The starting design is a 126-residue nanobody that sits against helix, strand and loop residues of a DUF6970 domain-containing protein from Cytophagales, mostly through its CDR3. All structures and binding outcomes described here are computational predictions, and none has been measured experimentally.

Target sequence: MRTYLTFIILIGLTSPGCKSDTISKGTPECIVSMINQIKSQDKWSPPAKVFSYSYKGQLVYFIPQRCCDIPSILLDEQCHIVCSPDGGISGGGDGKCTDFFASRREEKLIWQDSR

Starting nanobody: QVQLVESGGGLVQPGGSLRLSCAASGFSSGRFSSYSMGWFRQAPGQGLEAVAAINSIDGNTYYADSVKGRFTISRDNSKNTLYLQMNSLRAEDTAVYYCAAAFLFISTRASDYSYWGQGTLVTVSS

Computed backbone of the complex, before any changes:
Amino acid sequence: MRTYLTFIILIGLTSPGCKSDTISKGTPECIVSMINQIKSQDKWSPPAKVFSYSYKGQLVYFIPQRCCDIPSILLDEQCHIVCSPDGGISGGGDGKCTDFFASRREEKLIWQDSR
Amino acid sequence: QVQLVESGGGLVQPGGSLRLSCAASGFSSGRFSSYSMGWFRQAPGQGLEAVAAINSIDGNTYYADSVKGRFTISRDNSKNTLYLQMNSLRAEDTAVYYCAAAFLFISTRASDYSYWGQGTLVTVSS
């Protein structure tokens, strides 16, 4: 939990090349793990971001769509996939949450890839 | 705790076929389908090589050039199982094959995978 992230964060204090934004406090461990996985990959196009929103009274985590034909992802706090709101081959995601963009509130940037 | 267990390895002659399975356990109900799954292999004296992967979100697949057209990755989320069908096997396919899981996204880099099996040996030899 914190021990793994603390080791990485402490290295950030001694590694001037680690310029990525900090991950917002209170982020579920599974979301932190996903962000670290993204950081180990080549930079996405467009650069990766993770947001949180209130959606239908629940806290959800949103990863925007990316090139090419990779749909967006909406996760709950336990990192179960709720839906893919948009993107993919069709451009409309998986069709399971067509109201997401109209209904989402309280946007918060959790992390973004600044590489 | 998550465990991945490979099976189906063995000795086979060149041109033969094998089907590897990877049984996943310890995932909470429904969680297996959120993991992209991959097969890696390590030949004697060599590093790990990504062989094939299947994306959790859209089912898209990756294959190494050396196995395209001969190997097929598939999964059954209702059985928490990953498969690798290996046809037209060659001596160069001799390796320990590992099943691996990464949350959401496929990758060719082993460091992106959080869970690993112990491996199953495939020997292709006359």
């Amino acid at each position: 939990m914190r021990t793994y992230l603390t080791f990485i964060i402490l290295i950030g204090l001694t590694s001037p090349g680690c310029k990525s934004d900090t991950i917002s406090k209170g982020t579920p461990e599974c979301i932190v793990s996903m962000i670290n996985q993204i950081k180990s990959q080549d930079k996405w196009s467009p650069p990766a971001k993770v947001f949180s929103y209130s959606y239908k009274g629940q806290l959800v985590y949103f990863i925007p769509q990316r090139c090419c034909d990779i749909p967006s992802i909406l996760l709950d706090e336990q990192c179960h996939i709720v839906c893919s709101p948009d993107g993919g081959i069709s451009g409309g995601g998986d069709g399971k949450c067509t109201d997401f963009f109209a209904s989402r509130r309280e946007e918060k940037l959790i992390w973004q890839d600044s590489r | 705790q998550v465990q991945l267990v490979e099976s189906g390895g063995g000795l086979v002659q060149p041109g033969g076929s094998l089907r590897l399975s990877c049984a996943a356990s310890g995932f909470s109900s429904g969680r297996f389908s959120s993991y992209s799954m991959g097969w890696f292999r390590q030949a004697p004296g060599q590093g790990l090589e990504a062989v094939a992967a299947i994306n959790s979100i859209d089912g898209n697949t990756y294959y190494a050039d050396s196995v395209k057209g001969r190997f097929t990755i598939s999964r059954d989320n209702s059985k928490n199982t990953l498969y690798l069908q290996m046809n037209s096997l060659r001596a160069e396919d001799t390796a320990v094959y590992y099943c691996a899981a990464a949350f959401l996204f496929i990758s060719t880099r082993a460091s992106d995978y959080s869970y690993w099996g112990q491996g199953t040996l495939v020997t292709v030899s006359s």

Numbering runs sequentially along each chain and follows no antibody scheme. In CDR3, Phe103, Leu104 and Phe105 cover a hydrophobic surface formed by target Met34, Ile38, Trp44, Ile73, Leu75, Cys79 and Ile81, while binder Arg109 and Asp112 engage target Gln37, Ser40 and Gln41. Arg31 of CDR1 reaches target Gln78 and His80, and Ile57 of CDR2 rests on target Ile73.

The first step, p.Ile57Val in CDR2, leaves predicted binding on par with the starting design. Valine, shorter by a carbon, still rests on target Ile73, which binder Leu104 now also touches. The hydrophobic contact is preserved without evident advantage, and the starting design remains the parent sequence, the best design so far and the basis for the next substitution.

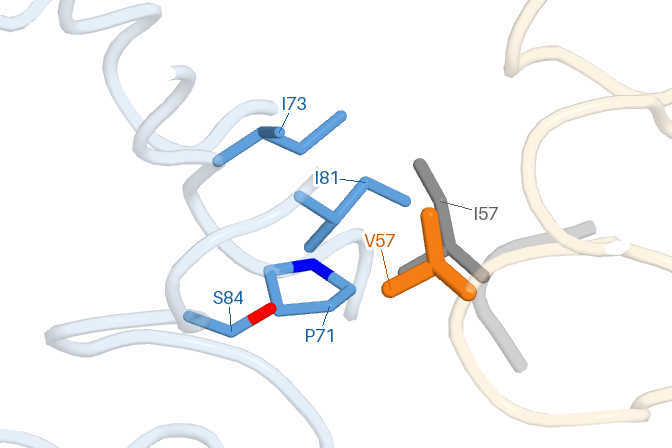
Close-up of p.Ile57Val, with the old side chain in gray, the new one in orange, and target Pro71, Ile73, Ile81 and Ser84 in blue. Here and below, any dashes link polar atoms that lie close in one sampled model; the text goes by what most predictions agree on, which may be fewer bonds.

Relative to the parent sequence, p.Asn60Arg in CDR2 is predicted to benefit binding. Asparagine has no persistent contact with the target, whereas arginine hydrogen-bonds to the backbone of target Cys68. The longer side chain probably brings a donor within reach of this loop, and the substitution is carried forward.

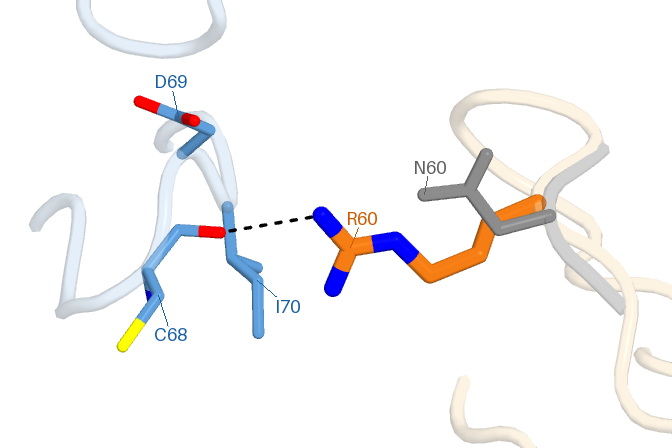
The p.Asn60Arg site with target Cys68, Asp69 and Ile70.

For modelled binding, p.Ser34Leu in CDR1 is strongly detrimental. Serine lies against target Ile81, but the leucine variant cannot be placed reliably, so its contacts are unknown. The site may have too little room for a bulky side chain, and serine is retained.

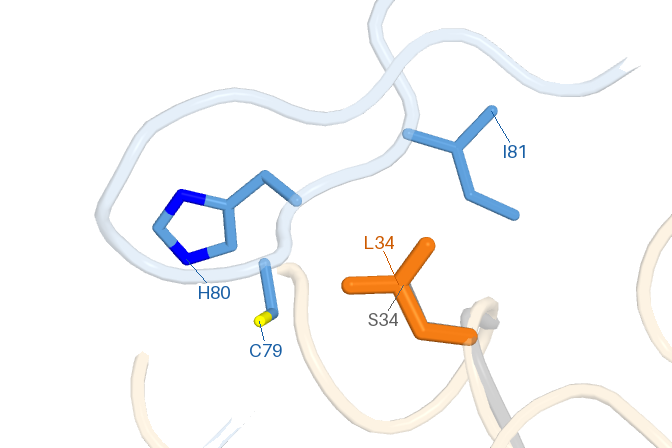
The p.Ser34Leu variant laid onto the earlier pose, with target Cys79, His80 and Ile81.

The next variant, carrying p.Arg31Met in CDR1, is predicted to bind better. Arginine hydrogen-bonds to the backbone of target Gln78 and Cys79 and leans on His80. Methionine gives up those bonds and lies against target Cys79 and His80, suggesting that a flexible nonpolar side chain suits this patch better than a charged one. This variant becomes the parent sequence.

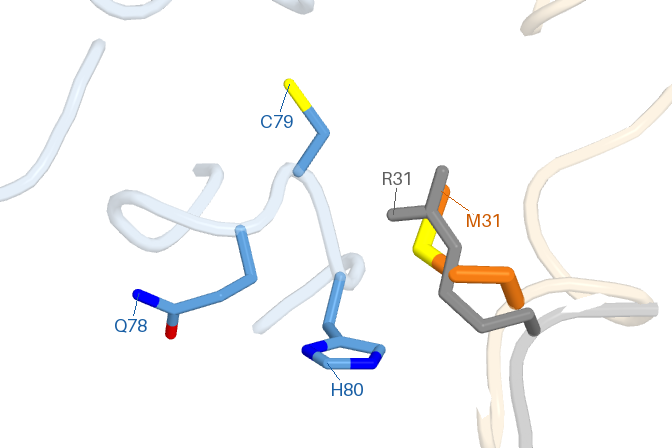
The p.Arg31Met site with target Gln78, Cys79 and His80.

Once p.Ile57Val is introduced again, now alongside binder Met31 and Arg60, the nanobody becomes a tighter binder in the prediction, and valine is kept. Its contact with target Ile73 persists, while binder Asp58 gains contact with target Pro71 and binder Phe105 leaves target Ile73. The smaller residue may let CDR2 settle differently, so a substitution that is neutral in one background can help in another.

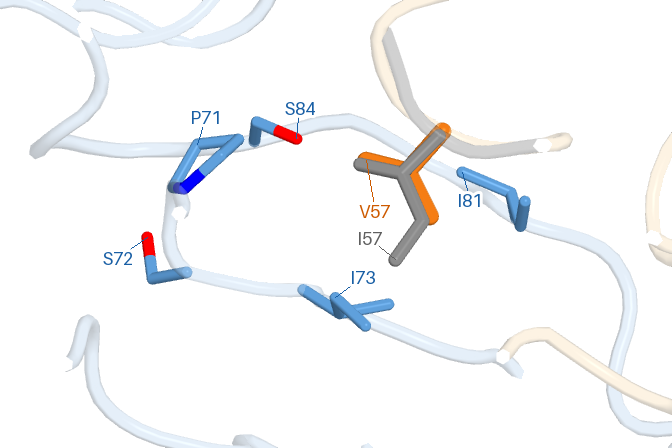
The p.Ile57Val site with target Pro71, Ser72, Ile73, Ile81 and Ser84.

In terms of predicted binding, p.Ser34Asp makes the nanobody far inferior to the parent sequence and is discarded. The serine by now hydrogen-bonds to the backbone of target Cys79 and Ile81, besides touching Ile81. The aspartate variant has no dependable binding geometry, plausibly because a carboxylate cannot replace the hydroxyl as a donor and is costly to bury.

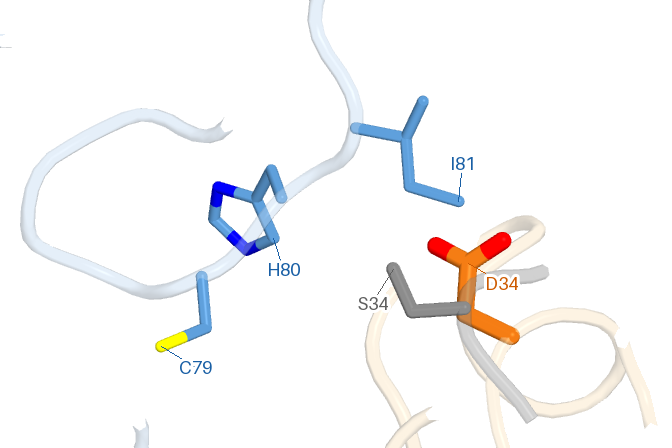
The p.Ser34Asp site with target Cys79, His80 and Ile81.

Compared with the parent sequence, p.Ser56Gly in CDR2 is expected to be highly detrimental to binding and is not kept. Serine only grazes target Ile81, and the placement of the glycine variant is uncertain. So marginal a contact hardly explains the loss, although glycine may make the loop too flexible.

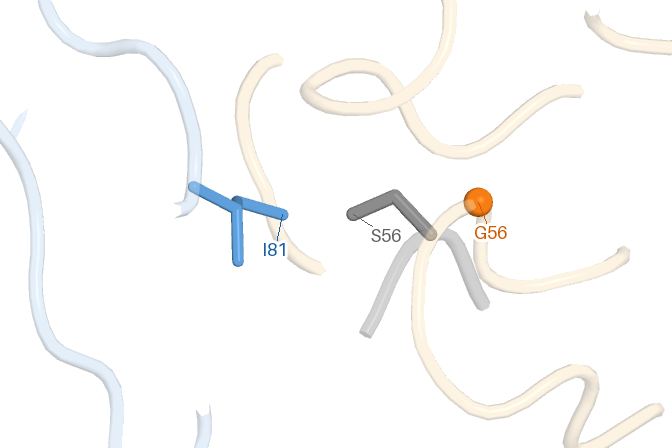
The p.Ser56Gly variant laid onto the earlier pose, with target Ile81.

For computed binding, p.Phe103Met in CDR3 is severely detrimental. Phenylalanine lies against target Met34 and Cys79, and its backbone hydrogen-bonds to target Gln37. Methionine keeps only the Cys79 contact, and the return of binder Phe105 to target Ile73 does not compensate. The rigid ring probably fills this site and positions the backbone as a flexible chain cannot, and it is retained.

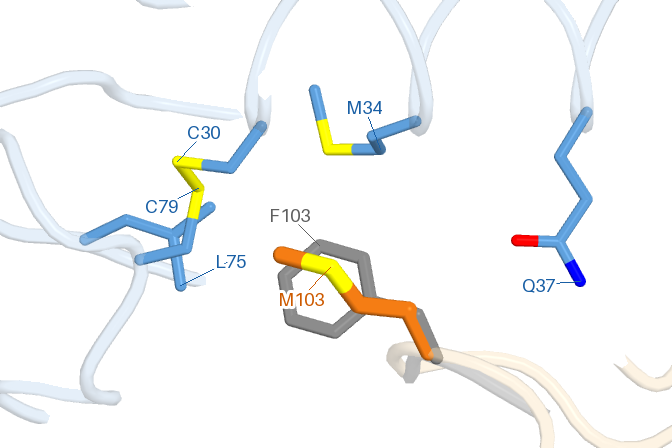
The p.Phe103Met site with target Cys30, Met34, Gln37, Leu75 and Cys79.

The p.Ser56Ala variant is modelled as binding better and becomes the parent sequence. Alanine, like serine, merely brushes target Ile81, so the contacts do not account for the gain. Taken with the glycine result, this suggests that the position benefits from a small side chain but has no need of a hydroxyl.

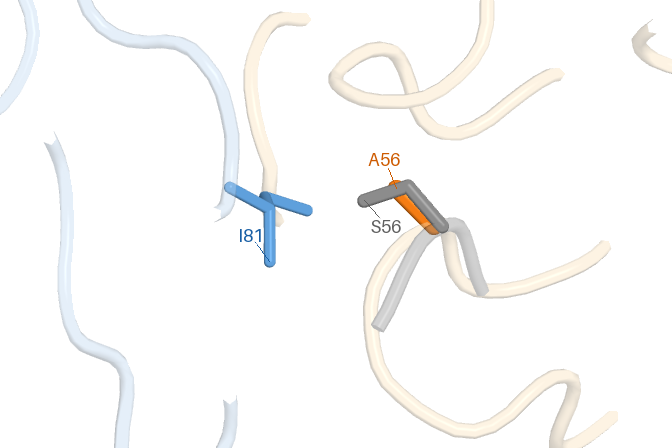
The p.Ser56Ala site with target Ile81.

With p.Ser34Glu introduced, the nanobody is predicted to be a much weaker binder, and the parent sequence stands. Serine's hydrogen bonds to the backbone of target Cys79 and Ile81 give way to a complex too uncertain to interpret. Glutamate reaches farther than aspartate but presumably brings the same unsuitable charge with more bulk.

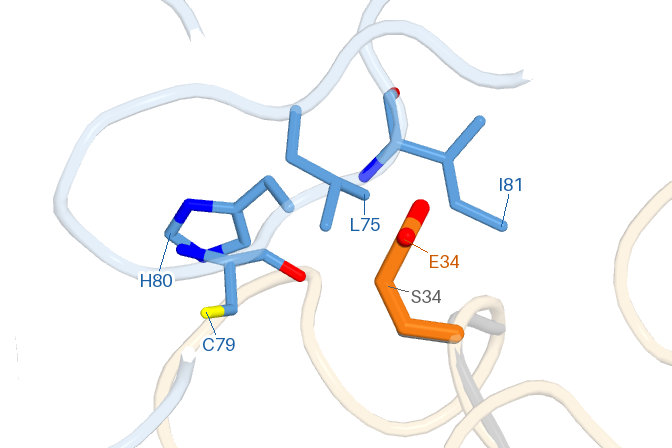
The p.Ser34Glu variant laid onto the earlier pose, with target Leu75, Cys79, His80 and Ile81.

In terms of modelled binding, p.Ser34Val leaves the nanobody far inferior to the parent sequence and is set aside. No trustworthy placement emerges, although valine is compact and uncharged. Like leucine, aspartate and glutamate, it is larger than serine and lacks the hydroxyl, so a close polar fit against target Cys79 and Ile81 is the likely requirement.

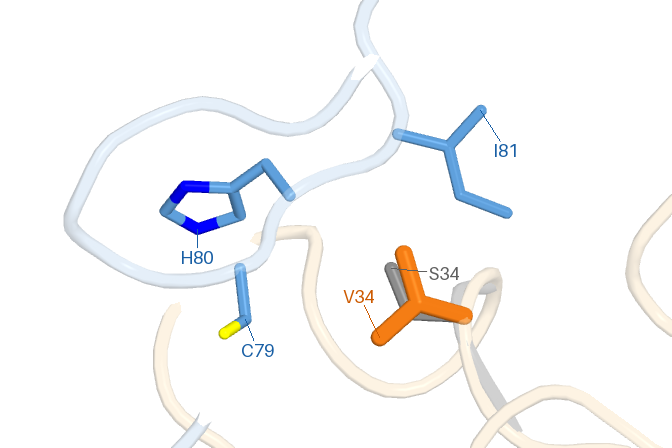
The p.Ser34Val variant laid onto the earlier pose, with target Cys79, His80 and Ile81.

Relative to the parent sequence, p.Val57Gln is predicted to harm binding greatly, so valine stays. Glutamine keeps the contact with target Ile73 and adds hydrogen bonds to target Ser84 and the backbone of Pro71 and Ser72. Elsewhere, however, binder Ser34 loses its bond to target Cys79, binder Asp58 leaves target Pro71, and the backbone of binder Phe103 loses its bond to target Gln37. Accommodating the longer polar residue seems to cost more across the interface than it gains locally.

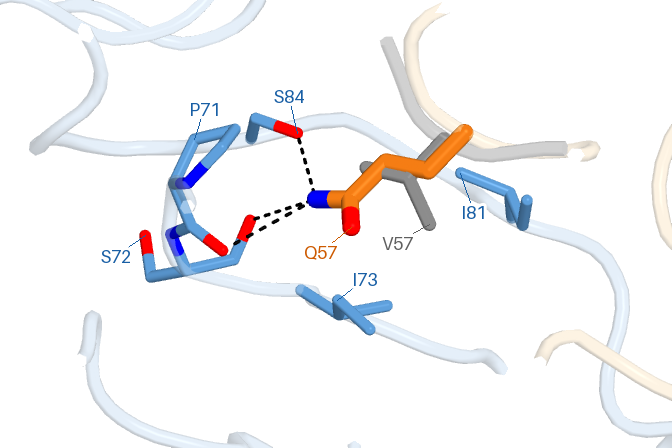
The p.Val57Gln site with target Pro71, Ser72, Ile73, Ile81 and Ser84.

For predicted binding, p.Ile106Asp in CDR3 is beneficial, and it is carried forward. Neither residue touches the target consistently, and binder Arg60 loses its bond to the backbone of target Cys68, so the contacts leave the improvement unexplained. One possibility is that aspartate better suits a loop position facing solvent.

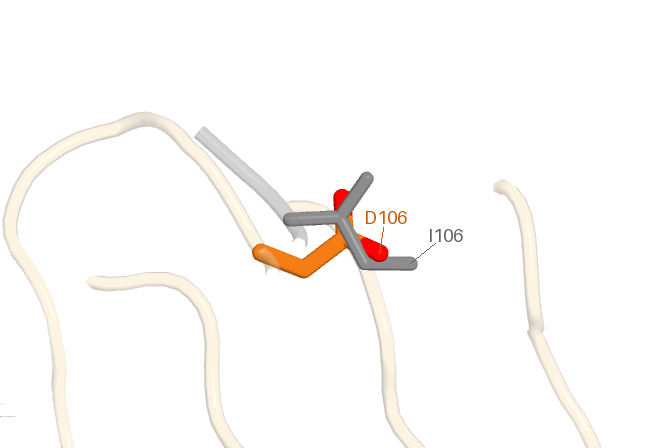
The p.Ile106Asp site, with no target residue near enough to be drawn.

The p.Arg60Gly variant is expected to bind worse and is not adopted. In the current parent sequence, arginine hydrogen-bonds to the backbone of target Asp69, whereas glycine makes no lasting contact. As with the original asparagine, the likely shortcoming is insufficient reach to this target loop.

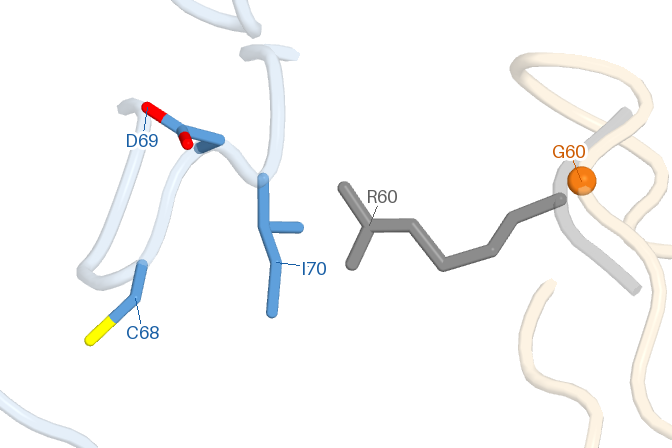
The p.Arg60Gly site with target Cys68, Asp69 and Ile70.

Once p.Asp58Tyr is introduced in CDR2, computed binding becomes much weaker, and aspartate is retained. Aspartate rests on target Pro71, while tyrosine touches both Pro71 and Ile70. The added contact does not explain the loss, which may reflect the bulk of the ring or the missing charge.

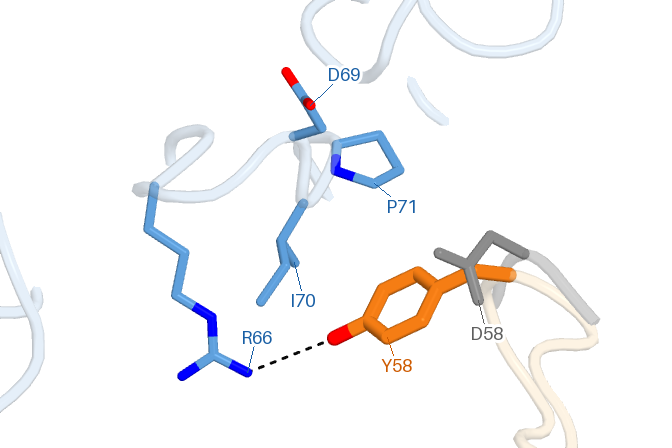
The p.Asp58Tyr site with target Arg66, Asp69, Ile70 and Pro71.

The best design overall combines p.Arg31Met, p.Ser56Ala, p.Ile57Val, p.Asn60Arg and p.Ile106Asp. It is predicted to bind far better than the starting nanobody, and its interface is modelled with confidence.

Final nanobody: QVQLVESGGGLVQPGGSLRLSCAASGFSSGMFSSYSMGWFRQAPGQGLEAVAAINAVDGRTYYADSVKGRFTISRDNSKNTLYLQMNSLRAEDTAVYYCAAAFLFDSTRASDYSYWGQGTLVTVSS

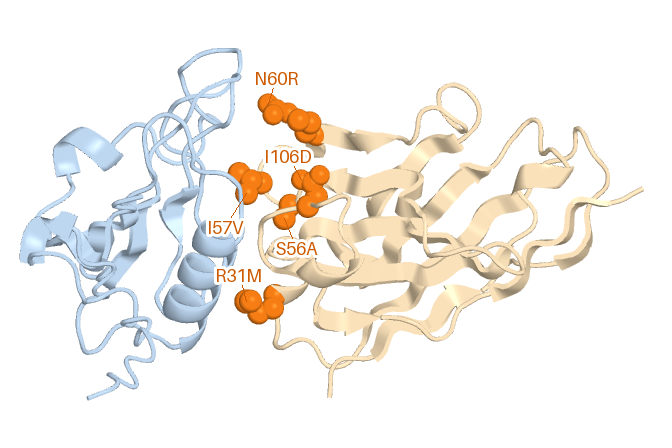
The whole final complex, with the target in pale blue, the binder in pale orange and the side chains that differ from the start as orange spheres.

Against this target, the predictions favor a hydrophobic CDR3 core. An aromatic Phe103 lies on target Met34 and Cys79, and methionine is a poor replacement for it. Binder Leu104 and Phe105, which are not varied here, extend the coverage to target Ile38, Trp44, Ile73, Leu75 and Ile81. In CDR1, the preference is for nonpolar Met31 against target Cys79 and His80, and especially for the small hydroxyl side chain of Ser34, bonded to the backbone of target Cys79 and Ile81.

In CDR2, the predictions favor alanine at 56, a compact hydrophobic valine at 57 on target Ile73, aspartate at 58 beside target Pro71, and a long hydrogen-bond donor, arginine, at 60 to reach the target backbone around Asp69. Away from the contacts, they prefer aspartate to isoleucine at binder position 106. They argue against larger or acidic residues at binder position 34, glycine at 56 or 60, glutamine at 57 and tyrosine at 58, even though these last two add contacts of their own.